# A minibinder interface on a Vibrio SgrR family regulator

The target, from a Vibrio SgrR family transcriptional regulator: MSDLTLLRYYTRLTVLGVGQEIKVSLTQVAECLFTSPRHARNLVAKMQQQGWLKWQPKVGRNQRSILRLNLDLDTIKQTLAKEQILAGKYEKALTILDNDEVVFGRLLQSTSGASIPNQL

The starting binder, 67 residues long: SYRANLLRQAIIDHFEYDGEFTDEDIEVYAKYDGAEEAVEKAIEYAEKNGEEDLLYYLNKIKERIAQ

Co-folded model of the target and the binder:
Amino acid sequence: MSDLTLLRYYTRLTVLGVGQEIKVSLTQVAECLFTSPRHARNLVAKMQQQGWLKWQPKVGRNQRSILRLNLDLDTIKQTLAKEQILAGKYEKALTILDNDEVVFGRLLQSTSGASIPNQL
Amino acid sequence: SYRANLLRQAIIDHFEYDGEFTDEDIEVYAKYDGAEEAVEKAIEYAEKNGEEDLLYYLNKIKERIAQ
């Protein structure tokens, strides 16, 4: 159960892009996850422990942390589909993934003056 | 509505994963757009499923929204 919940959080992050290094703050990650910076730090640490992402905290002043997501949505969907006993959870998980992608896209489109930079 | 539904799920996911909210967490959730609707929907979920510990935290968020 906790692994599926962590995967939902990771899925929300995928709107930032997969496979590329991006410069982000912990606050921006937390906003993407709809949670607090404290909880976001813990979630990112767990996702990195699972190998789903790499998080490189900032080094020194005037630097941004670097985030790279390693696990794409197609891999997530294939993994969920292989667990047939979770079929009902599979459809619910897909709905959550699609909804999060739409919401974040709308936030980026409306970000003139917003807390999430256009160039995340 | 749409944003509130996502926030409701995020609050429930937080409880399912961590089992607790700090005062900082409560302050952050209370400030999100759509927090009032999200919390009311999450309270319905918690009451329906007998999630007493979740309900405790939801009421704390609700109180903070009212401030």
């Amino acid at each position: 159960m906790s692994d599926l919940t962590l995967l939902r959080y990771y899925t929300r992050l995928t709107v930032l892009g997969v496979g590329q290094e991006i410069k982000v703050s912990l606050t921006q990650v937390a906003e993407c996850l709809f949670t607090s910076p404290r909880h976001a730090r813990n979630l990112v640490a767990k996702m990195q422990q699972q190998g789903w992402l790499k998080w490189q905290p900032k080094v020194g002043r005037n630097q941004r942390s670097i985030l790279r997501l390693n696990l794409d949505l197609d891999t997530i969907k294939q993994t969920l589909a292989k667990e047939q006993i979770l079929a009902g959870k599979y459809e619910k998980a897909l709905t959550i993934l699609d909804n999060d992608e739409v919401v974040f896209g709308r936030l980026l489109q409306s970000t003139s003056g917003a807390s999430i930079p256009n160039q995340l | 509505s749409y944003r509130a539904n996502l926030l409701r799920q995020a609050i429930i996911d937080h409880f399912e994963y961590d089992g607790e909210f700090t005062d900082e967490d409560i302050e952050v959730y209370a400030k999100y757009d759509g927090a009032e609707e999200a919390v009311e929907k999450a309270i319905e979920y918690a009451e329906k499923n007998g999630e007493e510990d979740l309900l405790y935290y939801l009421n704390k968020i609700k109180e903070r929204i009212a401030q």

The site combines target helix residues, including Y9, R12, R38, H39, N42 and K46, with a target loop carrying F34, T35 and S36. The binder meets it with its first two helices and adjoining loops.

All structures and binding effects here are computed, and none is measured. Each step edits the parent sequence, the best design so far. Edited residues belong to the binder, and their contact partners to the target.

## Around the target's F34–H39 stretch

We begin with D25E, in helix 2, where the aspartate hydrogen-bonds to target S36 and forms a salt bridge with R38. Its predicted effect is to weaken binding greatly. No reliable pose emerges. Since the charge is conserved, the extra length may be awkward in these surroundings.

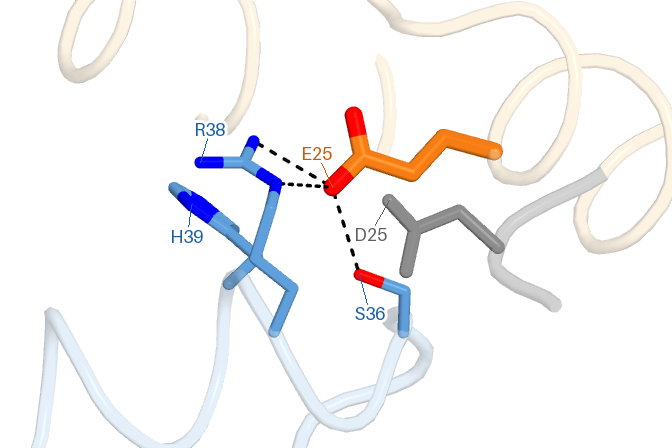
D25E beside target S36, R38 and H39, with the old side chain gray, the new one orange and target residues blue. In every panel, a dashed line is a polar contact in that particular model; the description keeps to bonds found in a majority of the models.

Next comes L7F/Y32M. L7, in helix 1, grazes target F34, while Y32, in a loop, rests against F34 and hydrogen-bonds to the T35 backbone. Modelled binding seems weaker than the parent's. F7 still only grazes F34, and M32 contacts F34 and T35 without the hydrogen bond, a plausible cost.

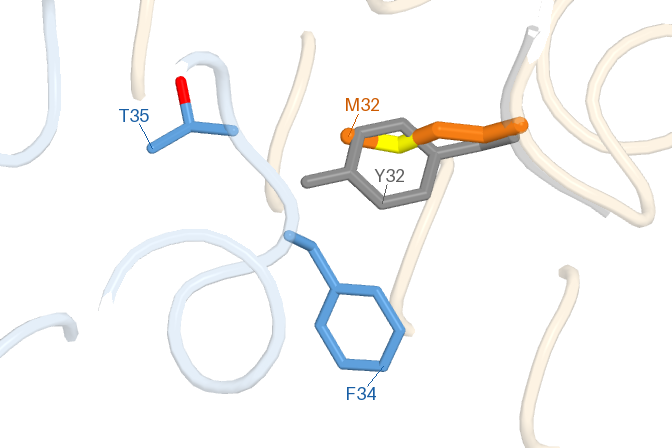
Y32M beside target F34 and T35.

Y2E/D18N alters helix 1, where Y2 has no stable partner and D18 pairs with target R38 and touches H39. The prediction is that it probably impairs binding. N18 hydrogen-bonds to H39, but the salt bridge goes, as does binder T22's contact with R38. Weaker engagement of that arginine may be responsible.

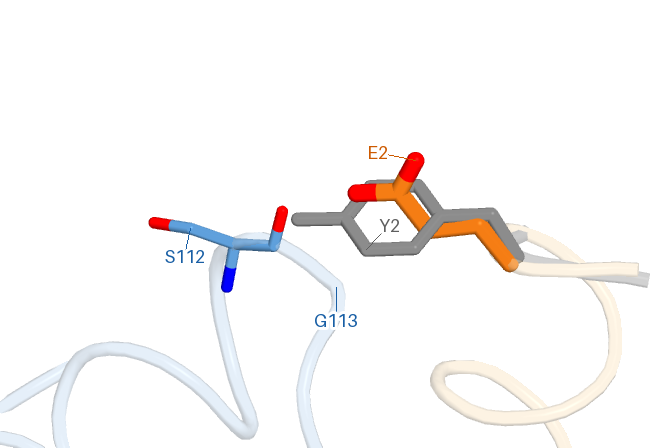
Y2E with target S112 and G113.

Y32L changes only the tyrosine that meets target F34 and T35. Against the parent sequence, it loses on predicted affinity. Its placement is uncertain, and leucine offers neither an aromatic ring nor a hydroxyl, so either could be missed.

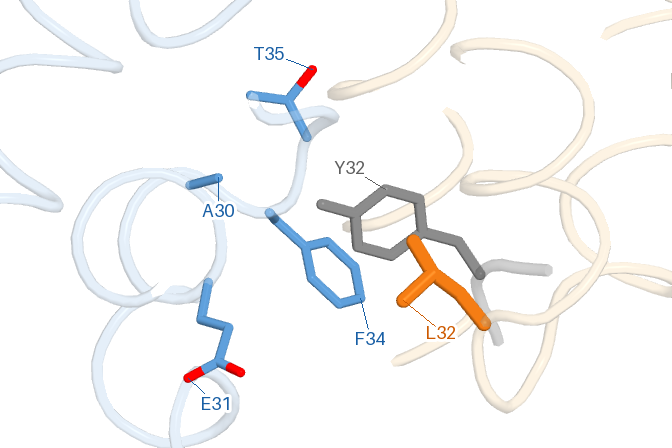
Y32L near target A30, E31, F34 and T35.

## Along binder helix 1

In R3W/L7Y/D18Y, aromatics replace R3, which has no regular partner, L7, at the edge of target F34, and D18, paired with R38. The modelled hold on the target loosens sharply. No dependable pose results; added bulk and lost charge are both candidate causes.

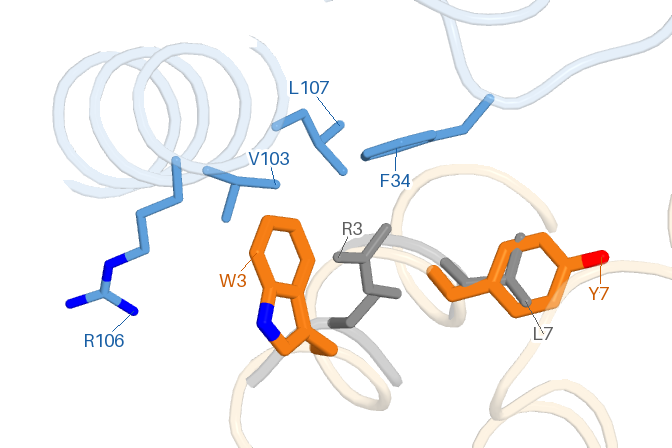
R3W and L7Y, overlaid on the parent's pose, near target F34, V103, R106 and L107.

Y2M/D18L/E24I replaces the unengaged Y2, the R38 partner D18, and E24, which brushes target P37 and R38 from helix 2. The computed effect is to weaken binding. M2 reaches target L107, L18 touches H39 and I24 has no lasting contact. The new nonpolar contacts apparently fail to repay the lost salt bridge.

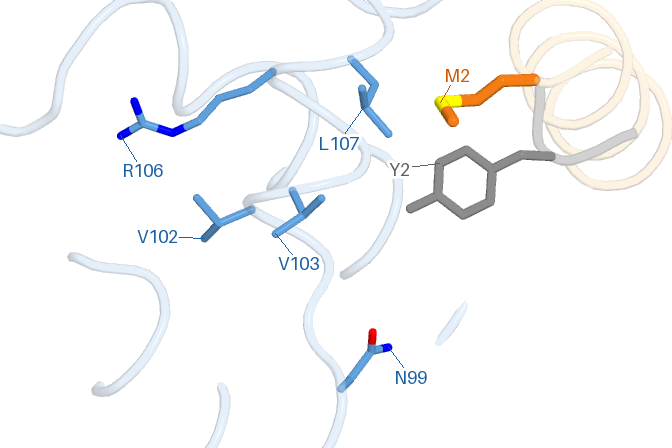
Y2M near target V103, R106 and L107.

D13I/H14Y/Y17V changes a well-connected stretch. D13 forms salt bridges with target R8 and R12, H14 contacts Y9 and H39, and Y17 lies against T5, L6, L43 and K46. Predicted binding is far weaker than the parent's. With no trustworthy pose and so much altered, we cannot single out a cause.

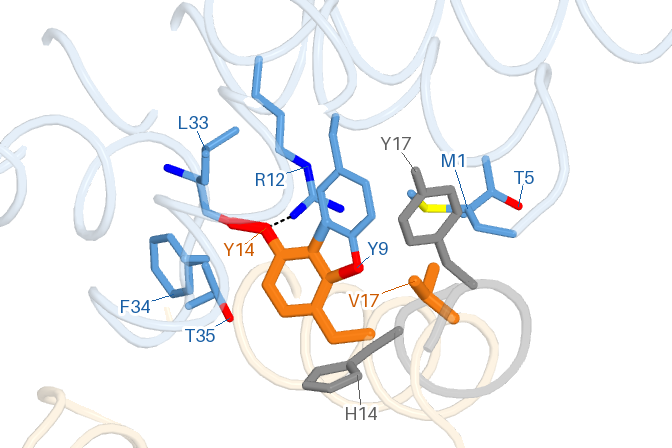
H14Y and Y17V with target T5, Y9, R12 and F34.

Y2E/L6Q/D25E involves the free Y2, L6 against target F34, and D25 at S36 and R38. It probably impairs binding severely in the model, which finds no settled pose. Glutamine may suit F34 poorly, but D25E alone has a similar result.

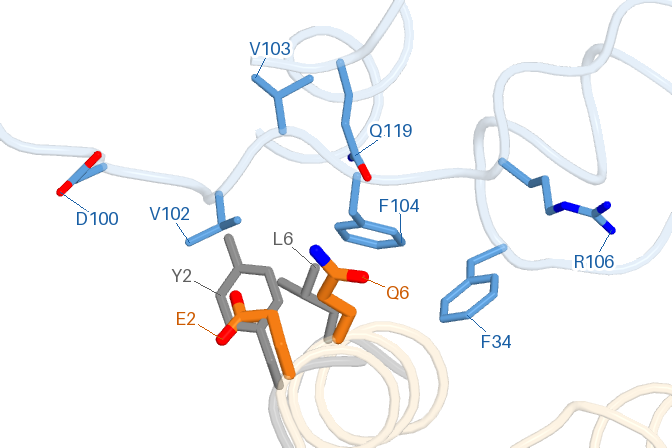
L6Q and Y2E near target F34, D100, V103 and F104.

D18Q/E20Y/Y32L replaces D18, paired with target R38, the loop residue E20, which skims R38, and Y32, at F34 and T35. This variant loses heavily on expected affinity. It has no reliable placement, perhaps because removing acids near R38 compounds the cost of Y32L.

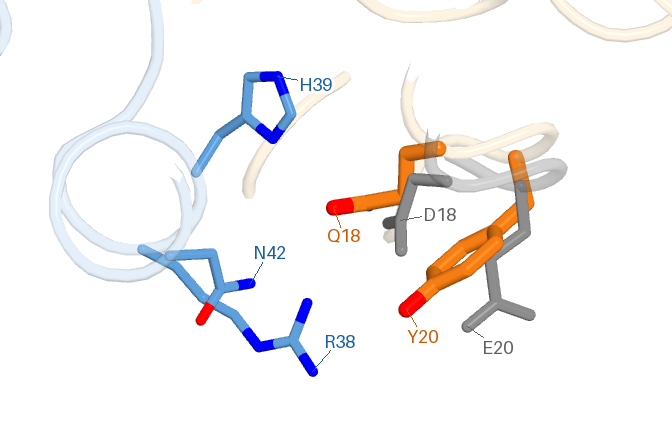
D18Q and E20Y beside target R38, H39 and N42.

A10W enlarges an alanine that touches target F34 and makes a backbone hydrogen bond to Y9. The predicted hold loosens greatly. No convincing complex forms, suggesting that tryptophan has too little room here.

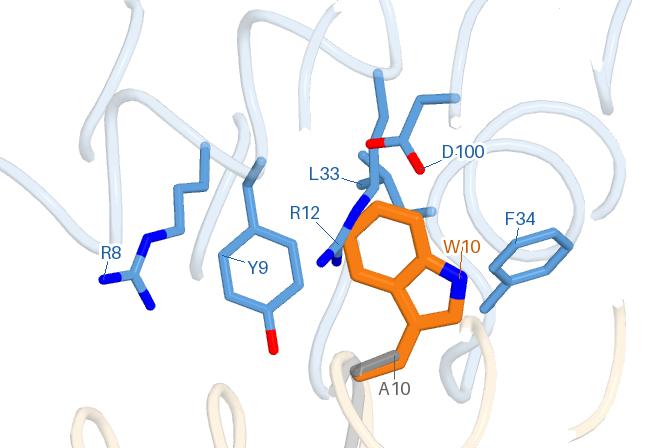
A10W, overlaid on the parent's pose, among target Y9, R12, L33 and F34.

## The polar patch at target S36, R38 and H39

H14D/D18N/D25E changes H14, at target Y9 and H39, along with D18 and D25, both paired with R38. Its predicted effect is to strengthen binding, and it becomes the parent sequence.

The pose shifts. D14 hydrogen-bonds to target S36 and touches H39, N18 rests against R38, and E25 keeps the R38 salt bridge. Binder R3 gains contact with F34, while binder D13 gives up its salt bridges. D25E and D18N both appear in earlier losing variants, so the new pose may be what accommodates them. No edit earns the credit alone.

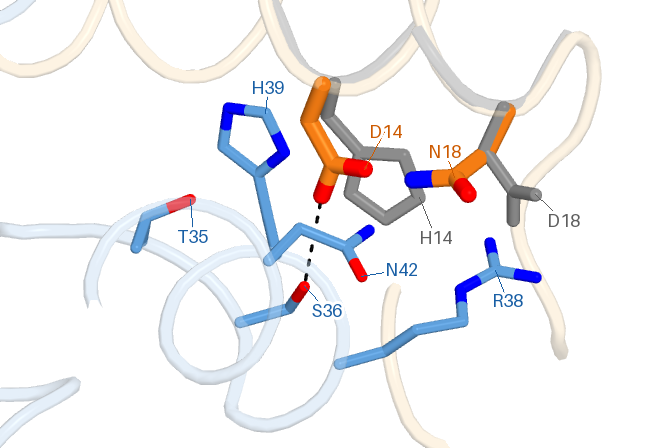
H14D and D18N beside target S36, R38, H39 and N42.

D14S shortens the aspartate now at target S36 and H39. Computed binding seems about level with that of the parent, which we keep. Serine retains the H39 contact but not the S36 hydrogen bond. That bond and the charge therefore look dispensable, though small gains elsewhere may compensate.

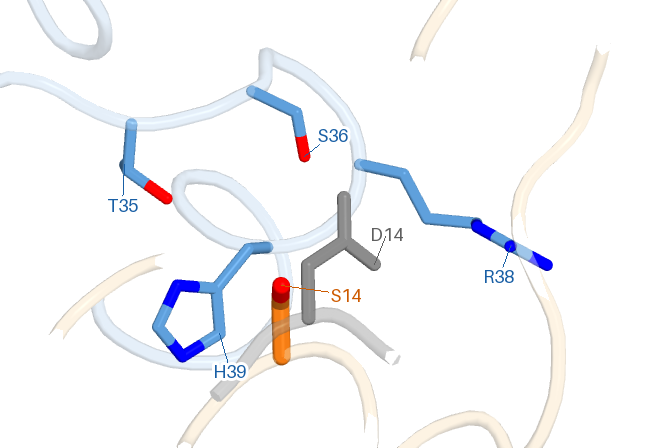
D14S beside target T35, S36, R38 and H39.

## The flanks at target F34 and K46

In R3L/Y17F, the arginine touches target F34 and S110, and the tyrosine touches H39, N42 and K46. The pair probably improves binding, by the prediction, and is carried forward. L3 keeps the F34 contact, F17 keeps N42 and K46, and binder Y32 gains packing against T35. Leucine may be a better neighbor for the aromatic ring, but the edits are not tested separately.

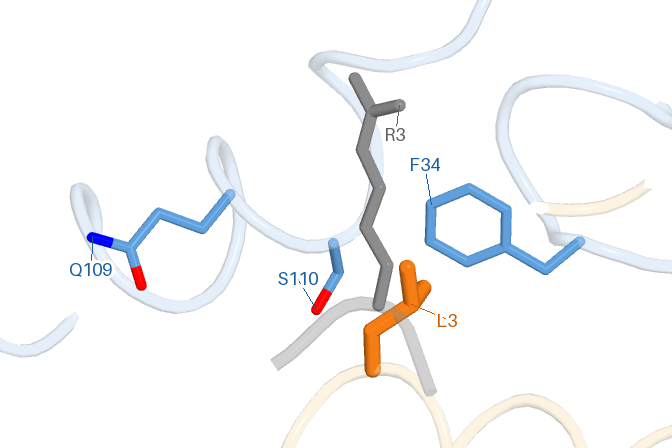
R3L near target F34, Q109 and S110.

D13E/Y32F looks chemically conservative. D13 touches target M1 and hydrogen-bonds to Y9, while Y32 lies against E31, F34 and T35 and hydrogen-bonds to the A30 and T35 backbone. The variant loses by a wide margin on predicted affinity. E13 preserves the aspartate's contacts, whereas F32 drops the hydrogen bonds and the E31 contact. That points to the missing hydroxyl, without clearing D13E.

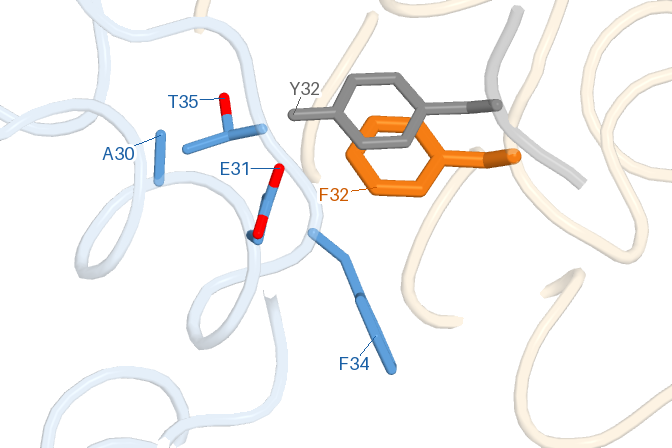
Y32F beside target A30, E31, F34 and T35.

F17D puts an acid in place of the ring lying against target N42 and K46. The modelled hold tightens, giving a new parent sequence. D17 touches H39 and forms a salt bridge with K46, and binder E20 gains one with R38. This basic surface seems to prefer a complementary charge to a ring.

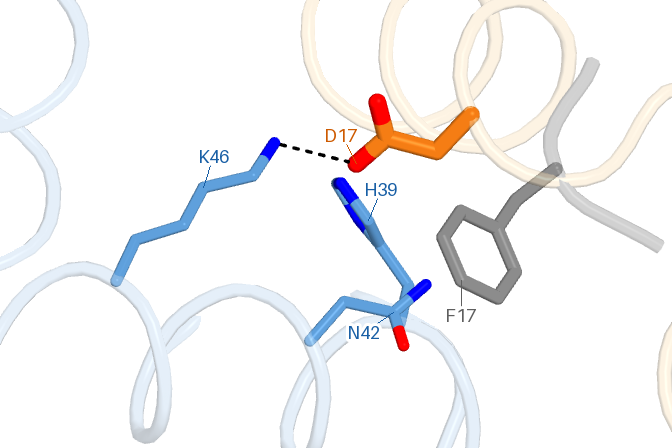
F17D beside target H39, N42 and K46.

## Target R38 and its neighbors

N18T/E25H replaces N18, which touches target R38 and hydrogen-bonds to N42, and E25, which touches S36 and pairs with R38. The expected effect is to weaken binding greatly. The pose is unresolved. Histidine lacks the negative charge, and threonine may be too short to reach N42.

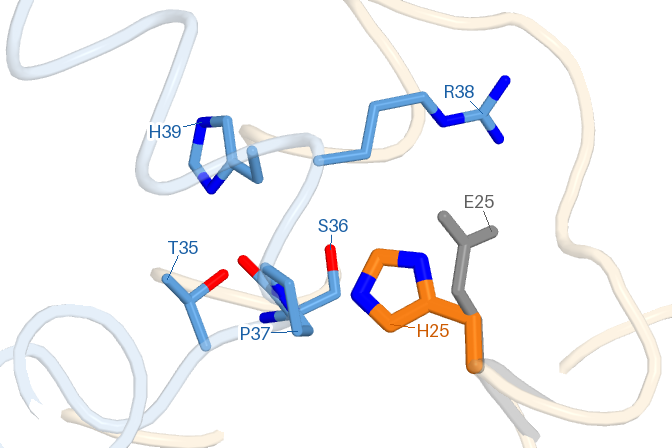
E25H, overlaid on the parent's pose, near target S36, P37, R38 and H39.

D17Y/N18D restores the starting residues where D17 meets target H39 and K46, and N18 meets R38 and N42. Predicted binding is far weaker than the parent's, with no dependable pose. The K46 salt bridge is no longer possible, and D18 may sit badly near the binder's acidic D14, E20 and E25.

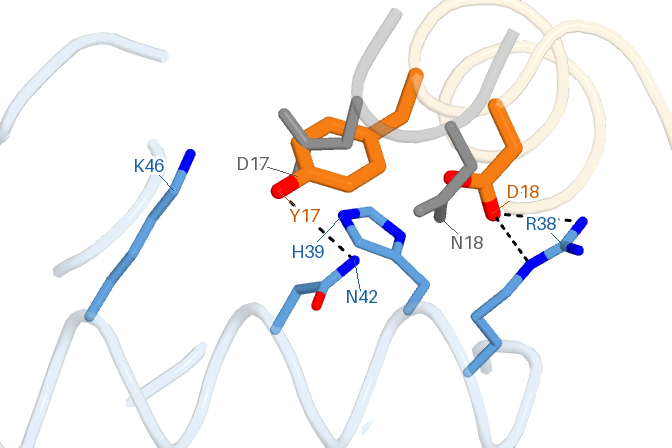
D17Y and N18D beside target R38, H39, N42 and K46.

D14A/Y29L/Y32M replaces D14, at target S36 and H39, Y29, which hydrogen-bonds to T35 and the S36 backbone from helix 2, and Y32, bonded to the A30 and T35 backbone. The prediction is that it probably impairs binding severely. No secure pose appears. Since position 14 tolerates serine, the lost tyrosines are the likelier cause.

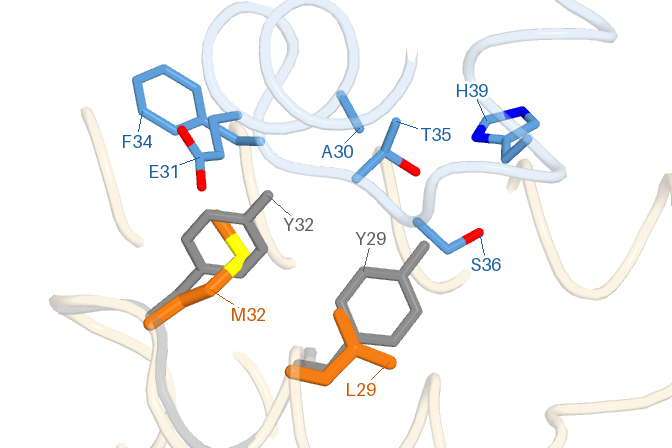
Y32M and Y29L, overlaid on the parent's pose, near target A30, F34, T35 and S36.

## The whole interface

The best design carries R3L/H14D/Y17D/D18N/D25E. Its predicted binding is far stronger than the starting binder's, and its interface is modelled with confidence.

Its sequence: SYLANLLRQAIIDDFEDNGEFTDEEIEVYAKYDGAEEAVEKAIEYAEKNGEEDLLYYLNKIKERIAQ

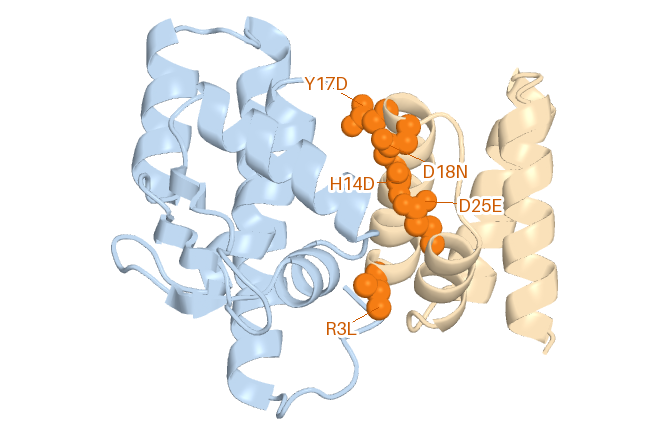
The final complex, with the target pale blue, the binder pale orange and side chains that differ from the start as orange spheres.

The predictions favor a nonpolar surface around target F34, supplied by binder L3, L6 and L7, with a small residue at binder position 10. They favor tyrosines at binder positions 29 and 32, which can both pack and hydrogen-bond along the target loop. Support is strongest for Y32, since every variant replacing it fares worse.

The target's basic face is best met by binder D17 at K46, binder E20 and E25 at R38, and a neutral N18 reaching N42. Binder position 14 accepts a small polar side chain, either aspartate or serine.

The models argue against bulk at position 10, losing the Y32 hydroxyl, and trading the acids near target R38 for nonpolar or aromatic groups. They also caution against judging an edit outside its context: E25 is predicted to harm the starting binder, yet it belongs to the best design.